Scientist: The surface this minibinder covers on Galectin-related protein is a patch of strands and neighbouring loops, mixing hydrophobic and charged side chains.

The target sequence is: MAGSVADSDAVVKLDDGHLNNSLGSPVQADVYFPRLIVPFCGHIKGGMRPGKKVLVMGIVDLNPESFAISLTCGDSEDPPADVAIELKAVFTDRQLLRNSCISGERGEEQSAIPYFPFIPDQPFRVEILCEHPRFRVFVDGHQLFDFYHRIQTLSAIDTIKINGDLQITKLG

The two-helix starting binder is: GITEEEAEAGVRLYTKVLRALAAMIAEAARLRDPERRRRELEFGGMMYREYLQQFIEFLREVERQRRERAAQ

Co-folded model of the target and the binder:
Amino acid sequence: MAGSVADSDAVVKLDDGHLNNSLGSPVQADVYFPRLIVPFCGHIKGGMRPGKKVLVMGIVDLNPESFAISLTCGDSEDPPADVAIELKAVFTDRQLLRNSCISGERGEEQSAIPYFPFIPDQPFRVEILCEHPRFRVFVDGHQLFDFYHRIQTLSAIDTIKINGDLQITKLG
Amino acid sequence: GITEEEAEAGVRLYTKVLRALAAMIAEAARLRDPERRRRELEFGGMMYREYLQQFIEFLREVERQRRERAAQ
Repeated sequence: MAGSVADSDAVVKLDDGHLNNSLGSPVQADVYFPRLIVPFCGHIKGGMRPGKKVLVMGIVDLNPESFAISLTCGDSEDPPADVAIELKAVFTDRQLLRNSCISGERGEEQSAIPYFPFIPDQPFRVEILCEHPRFRVFVDGHQLFDFYHRIQTLSAIDTIKINGDLQITKLG
Repeated sequence: GITEEEAEAGVRLYTKVLRALAAMIAEAARLRDPERRRRELEFGGMMYREYLQQFIEFLREVERQRRERAAQ
């Protein structure tokens, strides 16, 4: 490919699991893990709404420091897009931090979890389920925490960003 | 398209992931709590099937591209 991957490689539309492997792959040539490049930015068609679930599958790097999965209102850098939730895994402290950033102001950071679920060099499955009052976050099939909505217009939360020390194998 | 280096890297990645999942499933099978054992086996099996399917699709695309290059 001449130069960079296609000019829209950082923007992949996420639509309620139609990118999963349960049906014949929608695109045979370009739907495989080398094309889900971190840092990643994807569009959530229609934004979030109660009942909608975002799936991230991948593998943690061998010597990770941190990674983050964020749901944002658009992808603007200036002014920075509002962040509905940023889920940040910090391996040195074994913390899973989550917060918001609205109009440039960080909210109250939350960190309580029953255990740190990410293991260096191991696969993982993260699901973010949107319910009317909150996000519920599952890792490897177990709910780790919930996060009550700080941005009430859920449909405006239409962007997923993934960065840091991981590889992405599937988004849904 | 997929380069030969990317094909080799993909095989190494999926093989490592599937081996890790097989080990996790084997550990889950030894859990003494029947309810926890059932849940962990069900989840491990689902994860294994999903990554295996991704690997199969990847290999099919690698083979397709190799055949196209050989036919040129």

Colleague: All the structures and binding outcomes we discuss are computed predictions, not measurements.

Scientist: Binder Y14, in the first helix, rests against target F33. Should I expect Y14V to boost binding?

Colleague: No, expect a steep decline, so the start remains the working design. The variant has no reliable predicted placement. Valine may be too small to replace the ring, and it suits helices less well.

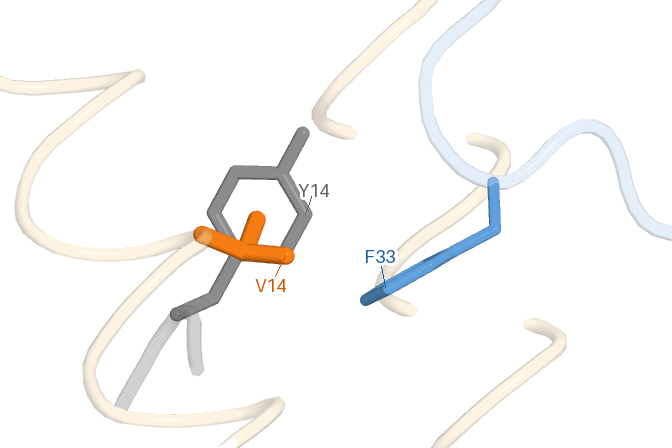
Y14V beside target F33, with the old side chain gray, the new one orange and target residues blue. These views use one predicted model apiece and draw its polar contacts as dashes; a bond that most other predictions lack is treated as absent in the text.

Scientist: Binder M24 only grazes target Q122. True or false: the M24R variant binds less tightly than the working design.

Colleague: False; it is predicted to bind far more tightly and becomes the working design. Arginine hydrogen-bonds to target Q122 and the P123 backbone and forms a salt bridge with D140. Its long, positive side chain probably anchors this polar patch.

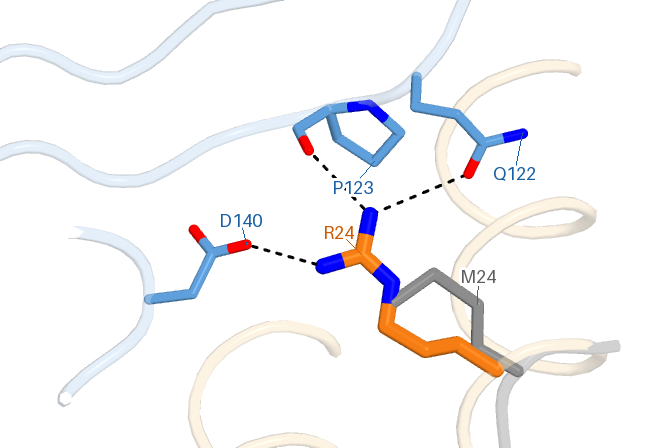
M24R with target Q122, P123 and D140.

Scientist: Binder Q54, in the second helix, touches target Y32 and K170 and hydrogen-bonds to T169. With Q54H, would binding suffer?

Colleague: Yes, predicted binding suffers badly. Histidine only brushes target V31 and T169. Its rigid ring probably cannot reproduce glutamine's reach and hydrogen bond.

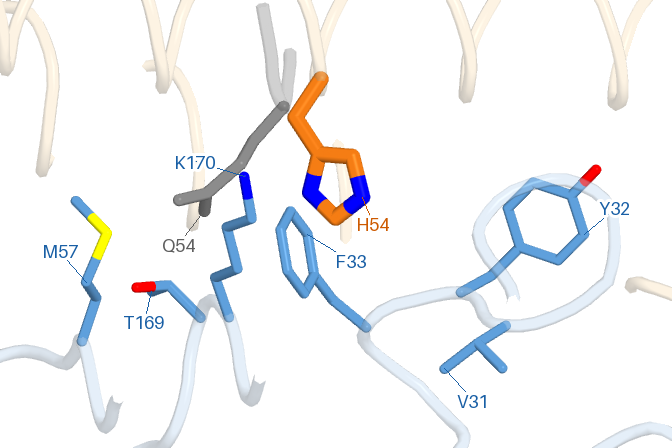
Q54H with target V31, Y32, T169 and K170.

Scientist: Binder F43 lies against target G141. In which direction does F43S push binding?

Colleague: Upward in the prediction, so this replacement joins the working design. Serine hydrogen-bonds to the backbone of target D140, and binder R39 now meets target H142. A small hydroxyl seems to suit this loop better than a bulky ring.

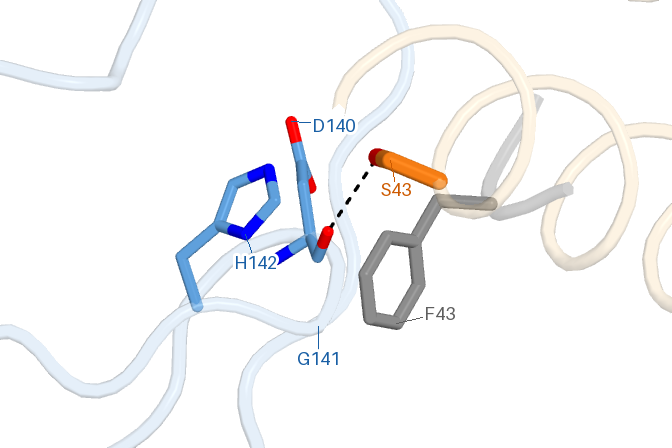
F43S with target D140, G141 and H142.

Scientist: Binder M47 nestles against target P123, F124 and D140. How does the M47Y variant compare with the working design?

Colleague: It is predicted to bind much more weakly. Tyrosine touches target R125 and D140 but leaves P123 and F124, while binder R24 and S43 each lose a hydrogen bond. The ring likely fits poorly and disturbs its neighbours.

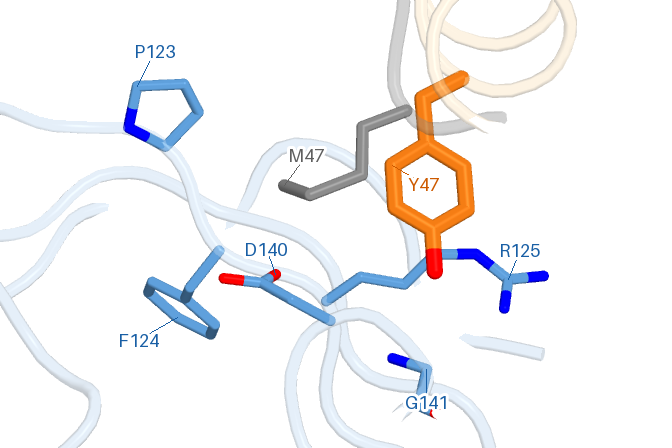
M47Y with target P123, F124, R125 and D140.

Scientist: Binder E50 touches target M57 and forms a salt bridge with R125. Does E50W give the target a stronger partner?

Colleague: No, a weaker one is predicted. Tryptophan lies against target R125, D140 and G141, but that packing apparently cannot repay the lost charge pair.

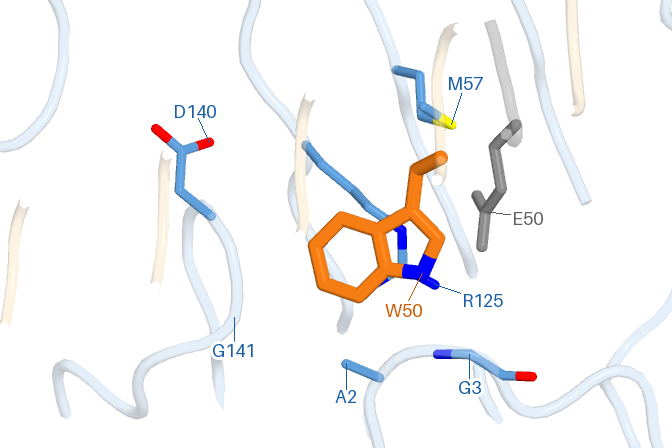
E50W with target M57, R125, D140 and G141.

Scientist: Binder Q54 still hydrogen-bonds to target T169 and touches K170. Should I expect a boost from Q54R?

Colleague: No, expect a large decline. Arginine gives up that hydrogen bond and puts a positive charge near target K170, which probably repels it.

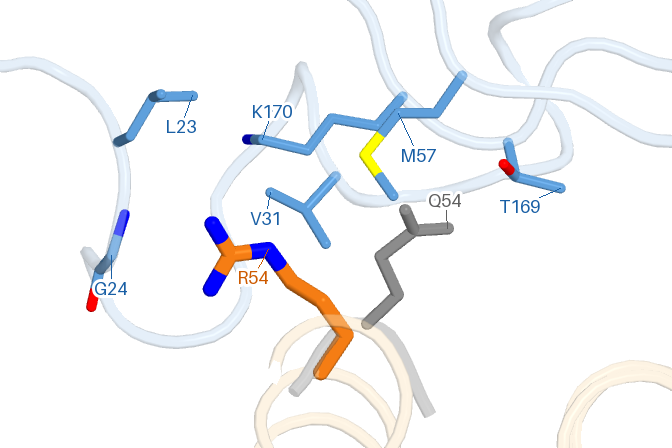
Q54R with target T169 and K170.

Scientist: Binder E6 sits against target P34. True or false: E6D loosens binding.

Colleague: False; predicted binding is roughly equal, and the working design keeps E6. Aspartate still reaches target P34, so the extra length seems unnecessary.

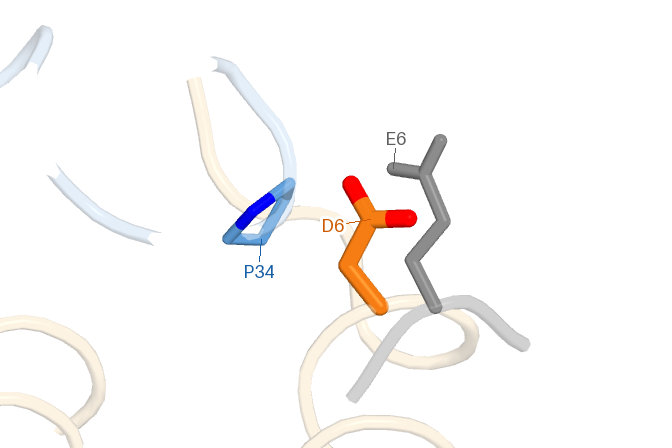
E6D beside target P34.

Scientist: Would binding suffer with Q54L, which replaces the binder's amide beside target T169 and K170?

Colleague: Yes, modelled binding suffers. Leucine contacts target M57 and K170, but its side chain cannot hydrogen-bond to T169. Packing without charge repulsion may explain why it costs less than histidine or arginine.

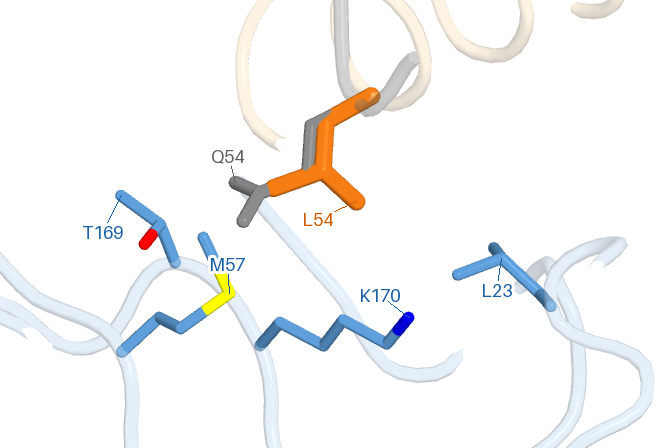
Q54L with target M57, T169 and K170.

Scientist: Binder R24 links target Q122, P123 and D140. Which way does R24I push binding?

Colleague: Sharply downward in the prediction, with no dependable bound arrangement to inspect. Isoleucine, like the earlier methionine, lacks the charge and hydrogen-bond donors this patch appears to reward.

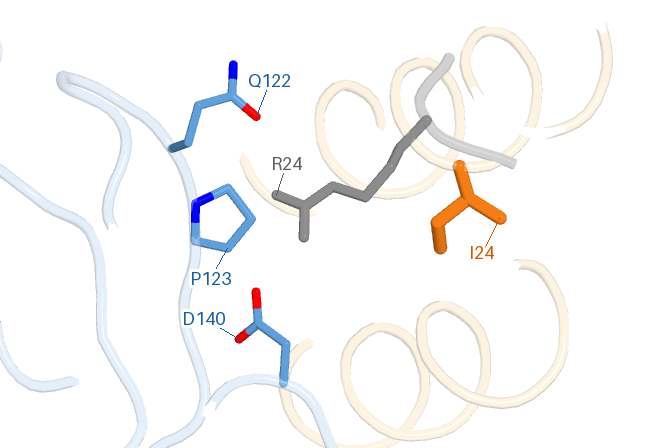
R24I laid onto the earlier design's pose, with target Q122, P123 and D140.

Scientist: Binder M46 leans on target R125. Describe how the M46Y variant binds compared with the working design.

Colleague: More weakly, as modelled. Tyrosine adds a hydrogen bond to target R125, but binder E50 loses its packing there, and binder M47 leaves target P123. The new bond may be worth less than the contacts it displaces.

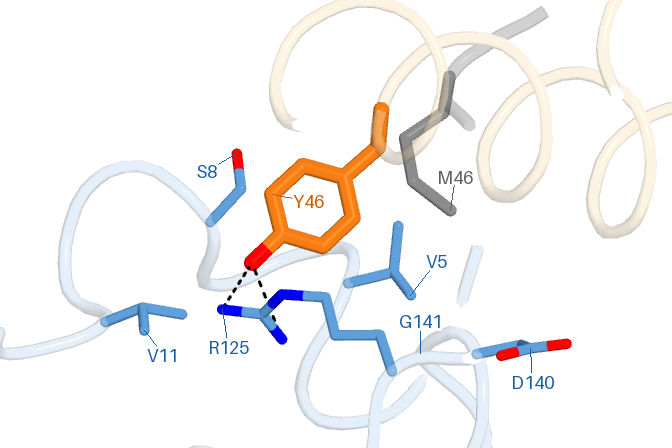
M46Y with target R125, D140 and G141.

Scientist: Binder E50 pairs with target R125 and touches M57. Could you check whether E50R makes a stronger partner?

Colleague: It makes a far weaker one in the prediction. Arginine puts a like charge next to target R125. Turning attraction into repulsion probably explains why it fares worse than neutral tryptophan.

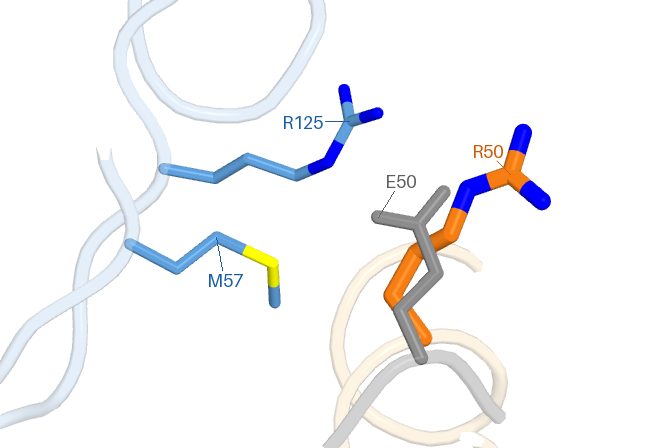
E50R with target M57 and R125.

Scientist: Should I expect a boost from E6L, where the binder's glutamate meets target P34?

Colleague: No, expect no real change, so E6 stays. Leucine makes no lasting target contact, while binder I2 picks up target P34. As with aspartate, this position seems to matter little.

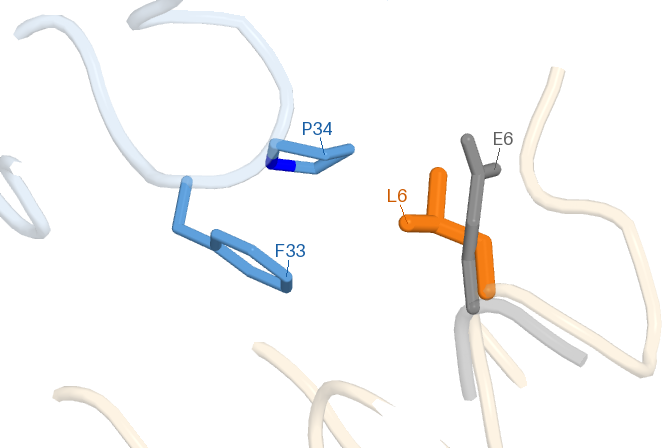
E6L with target F33 and P34.

Scientist: Binder L13 fits against target F33 and I59. True or false: the L13M variant binds less tightly.

Colleague: False; computed binding is about equal, and L13 stays. Methionine keeps both contacts and adds target T169, suggesting that either hydrophobic side chain covers this spot adequately.

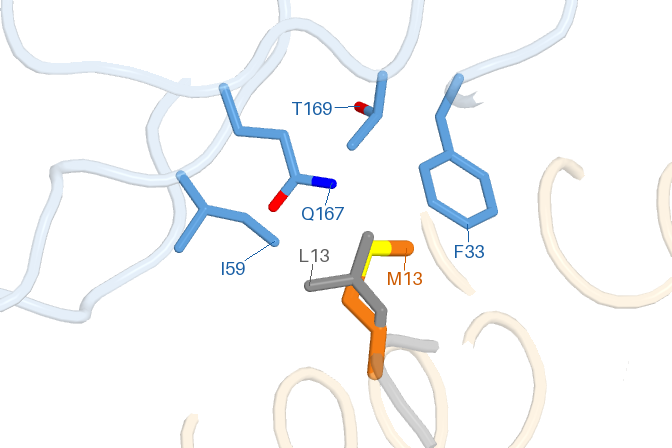
L13M with target F33, I59 and T169.

Scientist: Binder E57 hardly reaches target Y32. Would E57Q hurt binding?

Colleague: No, it is expected to hold steady, and the working design is unchanged. Glutamine has no persistent target contact, so the position is probably peripheral.

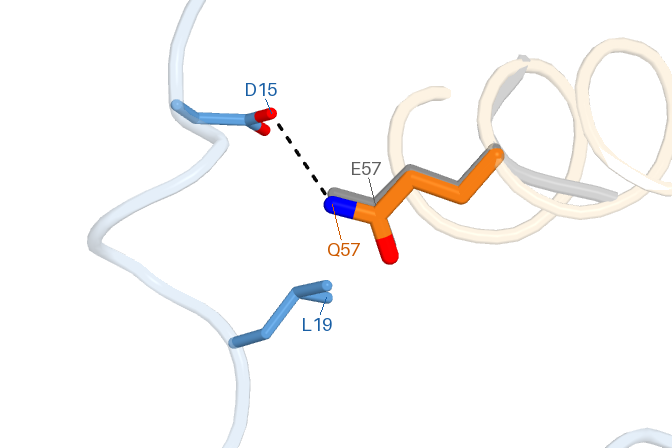
E57Q with the old binder laid onto the new pose, showing target D15 and L19.

Scientist: Binder M47 contacts target P123, F124 and D140. Where does M47W push binding?

Colleague: Far downward, by prediction. Tryptophan trades those contacts for target R125, and binder R24 loses its hydrogen bond to target Q122. As with tyrosine, the ring seems too bulky for the space methionine occupies.

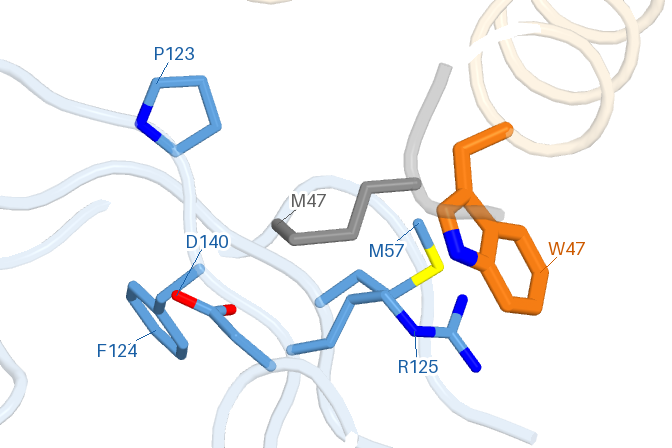
M47W with target P123, F124, R125 and D140.

Scientist: Which design ranks best overall?

Colleague: The M24R/F43S variant, with a confidently modelled interface and far better predicted binding than the start. Its sequence is: GITEEEAEAGVRLYTKVLRALAARIAEAARLRDPERRRRELESGGMMYREYLQQFIEFLREVERQRRERAAQ

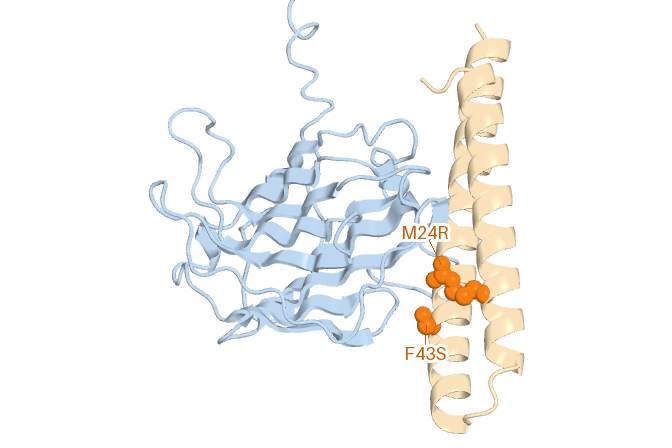
The whole final complex, with the target pale blue, the binder pale orange and the M24R/F43S side chains as orange spheres.

Scientist: What does this target want from a binder?

Colleague: The predictions favor a hydrophobic centre bordered by well-matched polar groups. Around the border, they favor binder R24 for target Q122, P123 and D140; small, polar S43 for the target's D140 backbone; acidic E50 for target R125; and the amide of Q54 for target T169.

For packing, they favor flexible methionines at binder positions 46 and 47, and leucine or methionine at 13. Binder V17, L21 and Y51 also cover target P123, though no variant tests them. Binder position 14 does better with tyrosine than valine, which the final contacts do not explain, while positions 6 and 57 tolerate the replacements tried.

They argue against bulky aromatics at binder positions 43, 46, 47 and 50, hydrophobic residues in place of R24 or Q54, histidine at 54, and positive charges facing target R125 or K170.